# Fitting a nanobody to an acidic helical surface

An acidic surface poses a chemical problem: burying a carboxylate strips away its water, so a binder must offer replacement polar partners while covering whatever hydrophobic surface lies nearby. Here the target was an ESX-1 secretion-associated protein from Nocardiopsaceae, with a largely helical site rich in aspartate and glutamate.

Target sequence: MSVWDLKPEQISGVLTTVSGHIGDEERTEGLSLHSKTLEDALDEANTAASSGPIGMALQSFSEHCFGLIGDMVDRGSSAVTGAGDATAHYVNGNLEMAAEAQSNAGTVAEG

Starting nanobody: QVQLAESGGGLVQPGGSLRLSCSASGGLFFLYVMGWYRQAPGKQRELVASIYLYLGGRTNYADSVKGRFTISRDNVEKRVYLEMNNLKPEDTAVYYCNARLGSREYWGQGTQVTVSS

Backbone model:
Amino acid sequence: MSVWDLKPEQISGVLTTVSGHIGDEERTEGLSLHSKTLEDALDEANTAASSGPIGMALQSFSEHCFGLIGDMVDRGSSAVTGAGDATAHYVNGNLEMAAEAQSNAGTVAEG
Amino acid sequence: QVQLAESGGGLVQPGGSLRLSCSASGGLFFLYVMGWYRQAPGKQRELVASIYLYLGGRTNYADSVKGRFTISRDNVEKRVYLEMNNLKPEDTAVYYCNARLGSREYWGQGTQVTVSS
């Protein structure tokens, strides 16, 4: 296999795996799931503390943590989208080149 | 990549009410801090209200709208609402939906709210 023979289906497989680590809106896997677990734990801690000062500290900590998670999701999702778009352009370019070659062959190659 | 769409603006008489809606797509809704900003002609854009879509939905309001406006969310429909009551002419502005994911901000296209007799 040459360096030029990238397989879009292998690339799609990798992107699917990375997307799984980010997770989804249903919060069943990846950072989506872990952030739900963290959120639930923080909510329980705040309720148990029943304290204004502790509640404010927990909010500050939580905002920091979710900011970091947001950055990870934003960067991960952007990378997946970018690679997916590049793969789609690569596939479309090959289809356009193949169609153009076929059209030219229809006018020149009679055999 | 987050896309925001506002709706619900319009013309209303002083003392009236409007409800703005913002739908969010292209991301993980539960990680956003969302809010509404407004910009009147010749003025700077200002925060109206914000809500954390995590941590129990903590909200913040500009002093000028406290008691009159309420921000809320629908996690299933992935929408944020701004209920505006007892509207005054000075509330006239273009209202923009905003979402923050980590350190990155996203903006809607804006919806006009006009409070006039």

All structures and binding changes were computed, not measured. Numbering is sequential along each chain and follows no antibody scheme. Each round mutated the best binder so far, called the reference.

## Round 1

G27R+L28F+L101H changed CDR1 and CDR3. G27 had grazed target E25, L28 had contacted target D24, E25 and V73, and L101 had covered target G70 and D74. Relative to the start, the mutations seemed to favor modelled complex formation, and this became the reference.

Binder R27 hydrogen-bonded to target S77 and the G23 backbone, F28 additionally reached target I22, G23 and S32, and H101 hydrogen-bonded to target D74. Broader packing and a polar partner for the carboxylate plausibly helped, though no mutation was isolated.

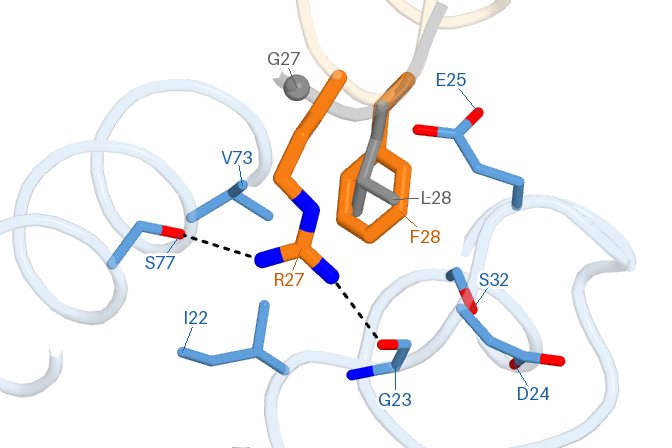
L28F and G27R beside target I22, G23, V73 and S77, with old side chains gray, new ones orange and target residues blue. Dashes in these pictures mark polar contacts in a single prediction; the text goes by what most predictions agree on, which may be fewer bonds.

## Round 2

Before F30S+Y54F+G56V, F30 lay against target R27 and S32, Y54 against target E39, S62 and F66, and G56 near target D43. Set against the reference, the variant was a much weaker predicted binder.

S30 hydrogen-bonded to target R27 and E39, while F54 exchanged target E39 for E63. The new bonds may not have repaid the lost aromatic packing.

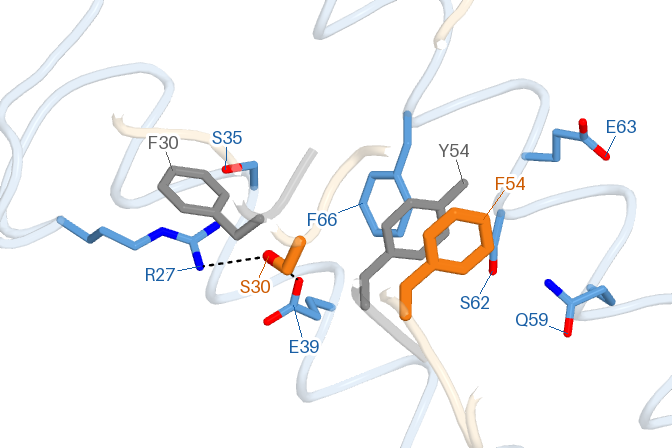
Y54F and F30S near target R27, E39, S62 and F66.

## Round 3

F30Y+L53I+Y54F altered the same two rings, plus L53, which had brushed target E39. Predicted binding went down sharply.

Y30 lost target S32, and I53 had no lasting contact. F54 kept the tyrosine's partners, so the contacts did not single out a cause.

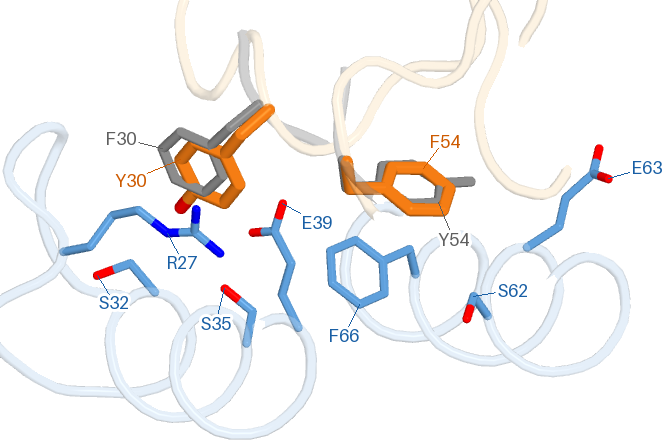
F30Y and Y54F near target R27, S32, E39 and F66.

## Round 4

F28V+L31I+L55F replaced F28, spread across target I22 through E25, S32 and V73; L31, on target F66 and I69; and L55, on target Q59 and S62. Compared with the reference, this binder showed a large loss of predicted affinity.

No reliable bound arrangement emerged, leaving no contacts to interpret.

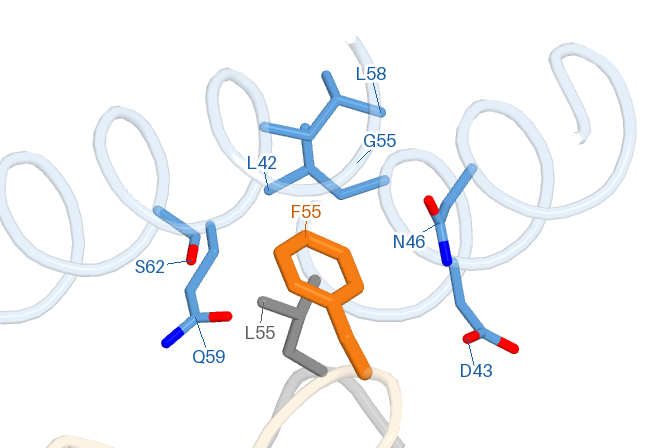
L55F near target L42, Q59 and S62.

## Round 5

F28L+V33S changed the broadly packed F28 and V33, which had no stable partner. The pair seemed to strongly disfavor complex formation in the model.

L28 lost target I22, G23 and S32, while S33 remained unengaged. The missing ring was the likelier cause, although V33 might have supported the loop.

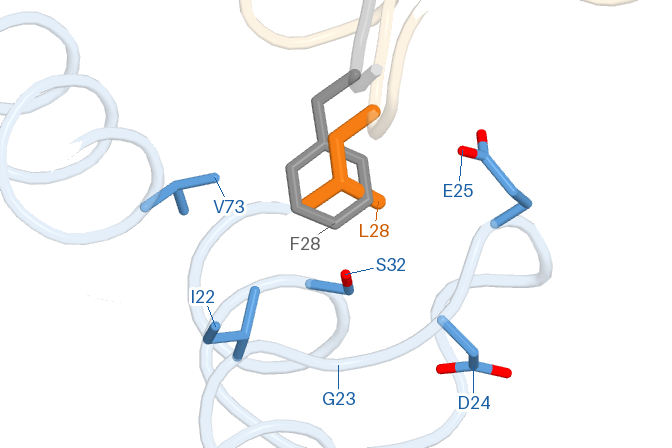
F28L beside target I22, G23, S32 and V73.

## Round 6

F28V+Y54F+G102E involved F28 in its patch, Y54 on target E39, S62 and F66, and G102, which skimmed target G67. The variant was computed to be a far weaker binder than the reference.

V28 retained only target V73 and a backbone hydrogen bond to target E25. E102 met target H64, G67 and L68. Reduced packing and added negative charge could both have hurt.

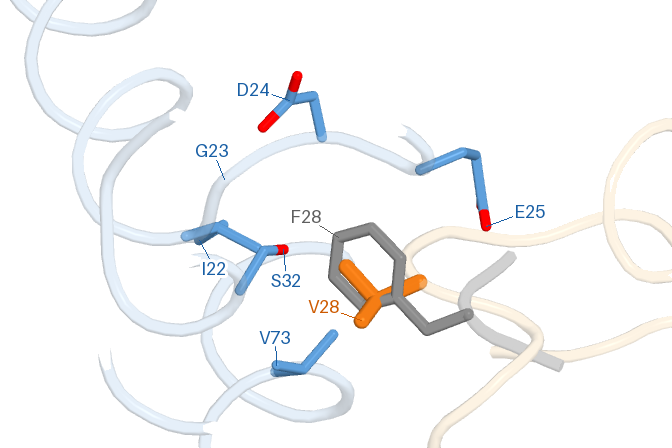
F28V beside target I22, E25 and V73.

## Round 7

F28L+L55G shortened F28, on the patch around target I22, and L55, on target Q59 and S62. Expected binding fell steeply.

L28 again covered less surface. G55 made a backbone hydrogen bond to target D43, probably too little to offset the lost side-chain packing.

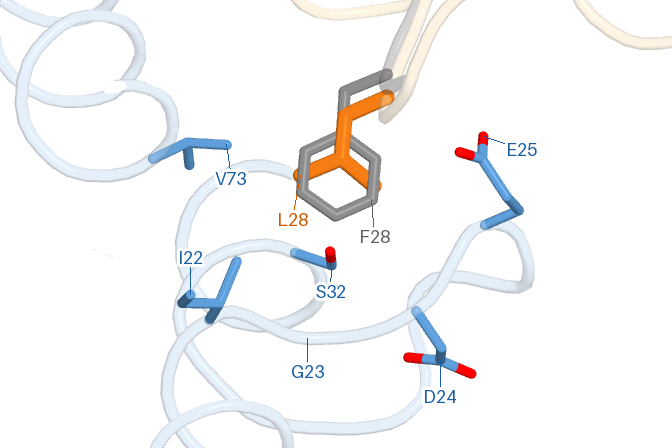
F28L near target D24, E25 and V73.

## Round 8

Y54W enlarged the CDR2 ring resting on target E39, S62 and F66. In comparison to the reference, this binder showed a gain in predicted affinity and was carried forward.

W54 kept those partners, reached target L42 and hydrogen-bonded to target S62. This lone mutation earned the credit, probably because indole combines a broad hydrophobic face with a hydrogen-bond donor.

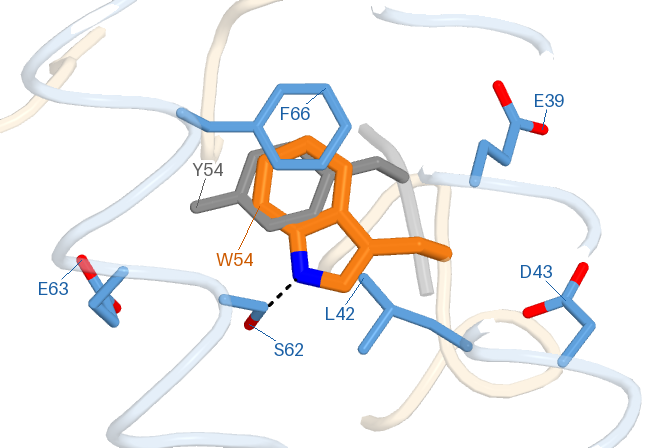
Y54W among target E39, L42, S62 and F66.

## Round 9

L53N+W54T replaced L53, now against target E39, and the tryptophan bonded to target S62. Relative to the reference, the pair seemed to favor modelled complex formation, and both mutations were kept.

T54 preserved that hydrogen bond and still contacted target E39, L42 and F66, while N53 made only glancing contacts. Bulk was apparently unnecessary: threonine's methyl and hydroxyl could serve both roles. Either mutation might have supplied the gain.

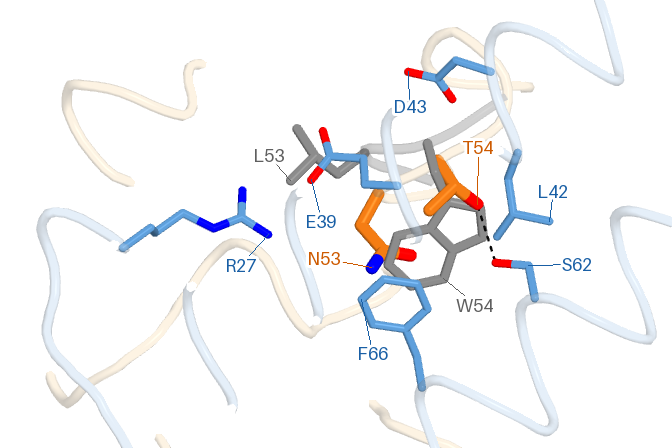
W54T and L53N near target E39, L42, S62 and F66.

## Round 10

L55V+R104Y changed L55, now lying across target L42, N46, L58 and Q59, and R104, salt-bridged to target D71 and D74 but close to target R75. Set against the reference, the variant was a weaker predicted binder.

V55 lost target L42, and Y104 merely rested against the aspartates. Shorter reach and lost charge pairing were both plausible costs.

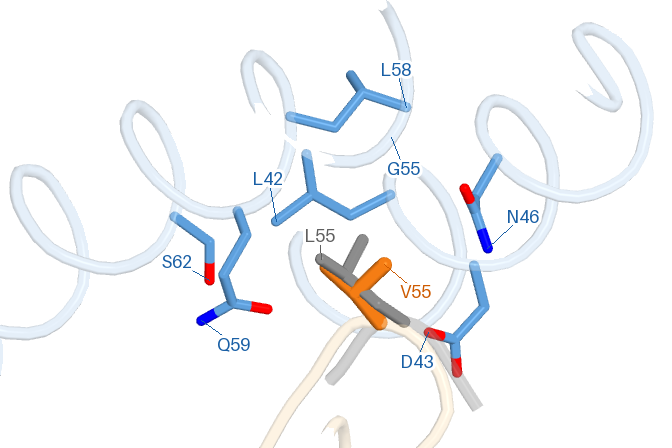
L55V near target L42, N46, L58 and Q59.

## Round 11

Y106F removed a CDR3 hydroxyl that hydrogen-bonded to target D74. Predicted binding stayed about level, and the reference was retained.

F106 only grazed that aspartate. The bond seemed dispensable, perhaps because binder H101 and R104 also engaged it.

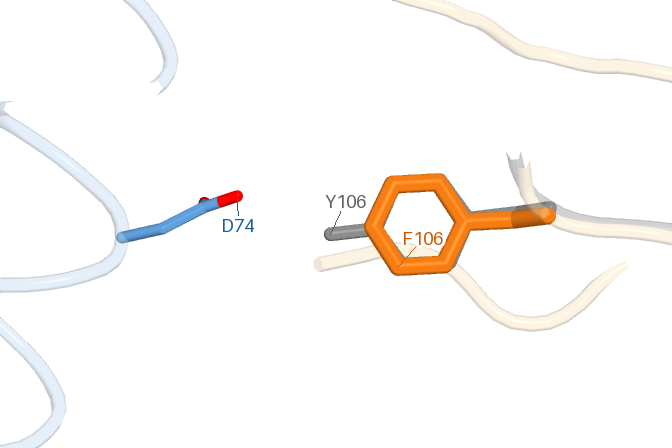
Y106F beside target D74.

## Round 12

R27G+F28L+F30Y altered binder R27, bonded to target S77, along with the broadly packed F28 and F30, on target R27 and S32. This binder showed much lower computed affinity than the reference.

G27 lost the hydrogen bond, and L28 held only target E25 and V73. Y30 added packing and a hydrogen bond to target S32, apparently without compensating.

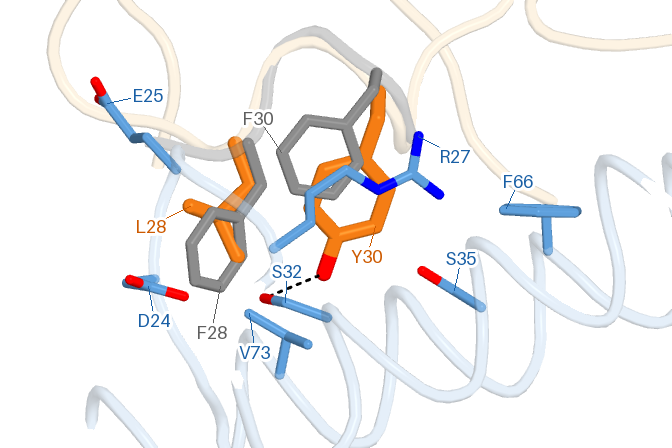
F28L and F30Y near target E25, R27, S32 and V73.

## Round 13

R100A truncated a CDR3 arginine salt-bridged to target E63. It seemed to leave modelled complex formation essentially unaffected, and the reference kept R100.

A100 had no persistent partner. The bridge may have repaid little more than the cost of desolvating its charges.

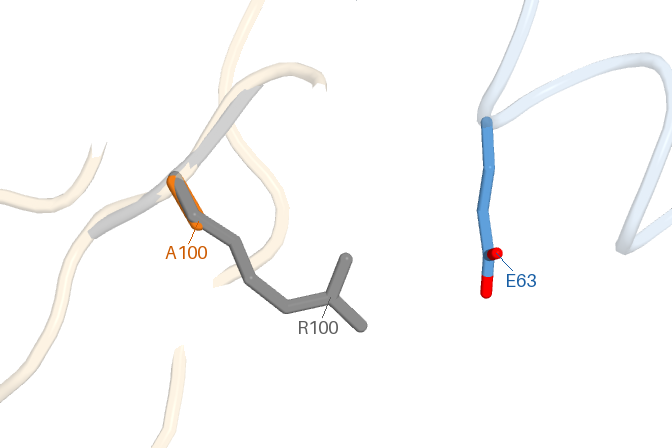
R100A beside target E63.

## Round 14

Before L31P+R58H, L31 covered target F66, I69 and V73, and R58 lay against target G55 and Q59. The variant was predicted to be a far weaker binder than the reference.

P31 disengaged, H58 scarcely reached target Q59, and the nanobody shifted position. Proline may have distorted CDR1 as well as uncovering the hydrophobic patch.

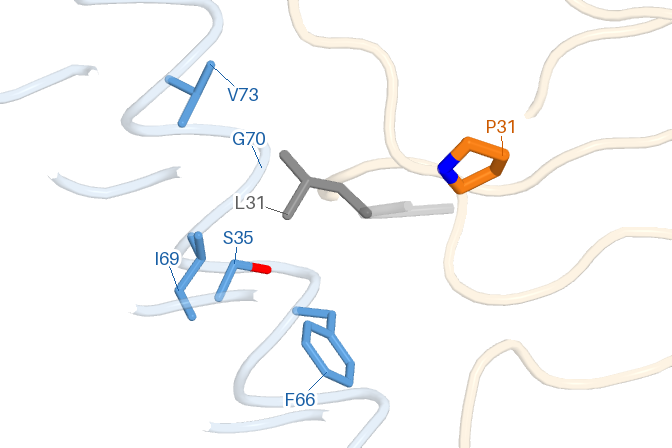
L31P near target F66, I69 and V73.

## Round 15

T54I+H101V replaced the hydrogen-bond partners of target S62 and D74, respectively. Computed binding dropped greatly.

Both bonds disappeared, I54 lost target L42, and V101 made only marginal contact. Purely aliphatic side chains probably suited one or both sites poorly.

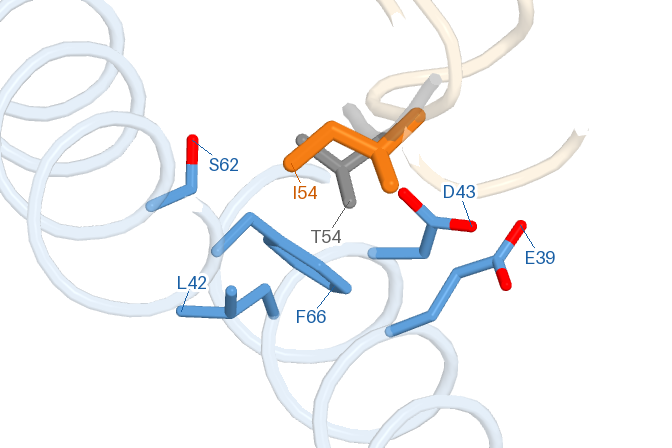
T54I near target E39, L42, S62 and F66.

## Round 16

G26S+G102S added side chains to G26, which brushed target E25, and G102, which brushed target E63 and G67. Compared with the reference, this binder showed a large loss of expected affinity.

S102 hydrogen-bonded to target D71, but S26 found no partner and binder F28 lost its hold on target E25. The loops may have needed backbone conformations that glycine adopts more easily.

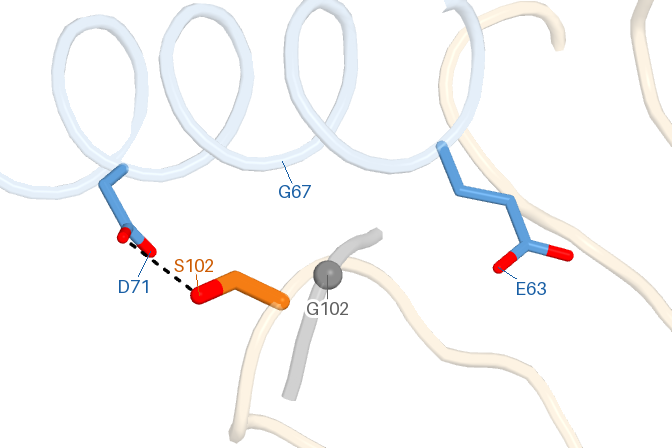
G102S near target E63, G67 and D71.

## Round 17

F30L+R100G changed F30, on target R27 and S32, and R100, paired with target E63. The mutations were predicted to strongly disfavor complex formation.

The binder could not be placed reliably. Since R100A had been tolerated, suspicion fell on F30L, although glycine could also have loosened CDR3.

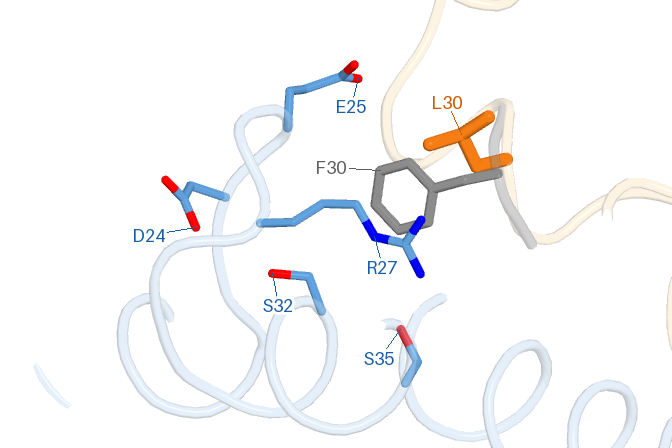
F30L near target R27 and S32.

## Round 18

F28L+F30Y changed both CDR1 rings touching target S32. Set against the reference, the variant was a much weaker binder in the model.

L28 lost target I22, G23 and D24, while Y30 traded target S32 for a hydrogen bond to the target D24 backbone. Again, a new bond seemed a poor substitute for packing.

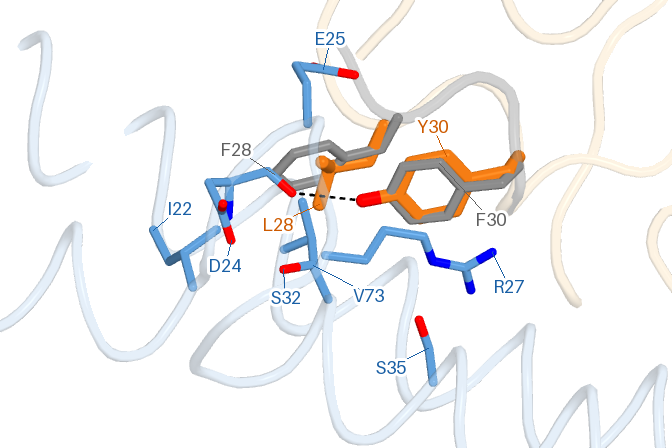
F28L and F30Y near target I22, D24, R27 and S32.

## Round 19

F30Y+Y52G+L55D altered F30, on target R27 and S32; Y52, hydrogen-bonded to target Q59 and E63; and L55, whose partners included target L42 and L58. Predicted binding went far down.

Y30 bonded to the target D24 backbone, but G52 lost contact and D55 only skimmed target E39. Stripping CDR2 of packing while adding a carboxylate near an acidic surface probably contributed.

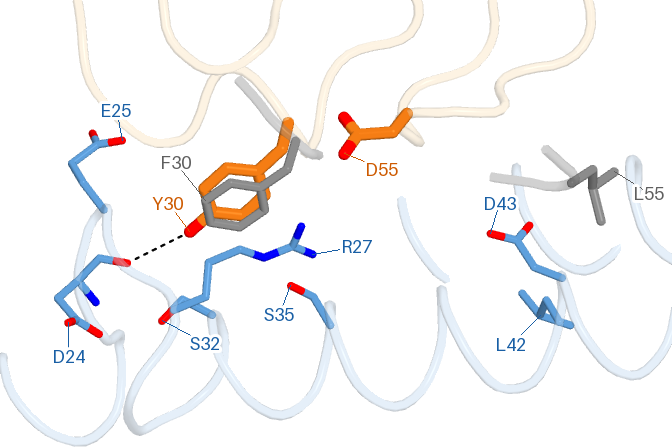
F30Y and L55D near target D24, R27, L42 and D43.

## What this target wants from a binder

The best design came from round 9 and carried G27R+L28F+L53N+Y54T+L101H. Its interface was confidently modelled, and its predicted binding far exceeded that of the start.

Final sequence: QVQLAESGGGLVQPGGSLRLSCSASGRFFFLYVMGWYRQAPGKQRELVASIYNTLGGRTNYADSVKGRFTISRDNVEKRVYLEMNNLKPEDTAVYYCNARHGSREYWGQGTQVTVSS

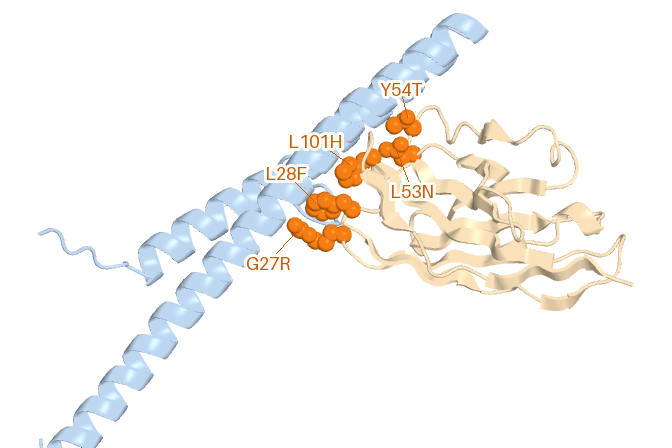
The final complex, with the target pale blue, the binder pale orange and side chains differing from the start as orange spheres.

The predictions favored phenylalanines at binder positions 28 and 30, with leucines at 31 and 55 covering hydrophobic patches. Position 54 suited a side chain able to reach target L42 while hydrogen-bonding to target S62. Around this core, binder R27, Y52, H101 and R104 supplied polar partners. Most of these preferences came from combined mutations and remain inferences, whereas single mutations showed that the R100 salt bridge and Y106 hydroxyl were each expendable in the model.

The predictions argued against shrinking the hydrophobic anchors, putting tyrosine at 30 or proline at 31, replacing the glycines at 26 and 102 together, and bringing more negative charge to this acidic face.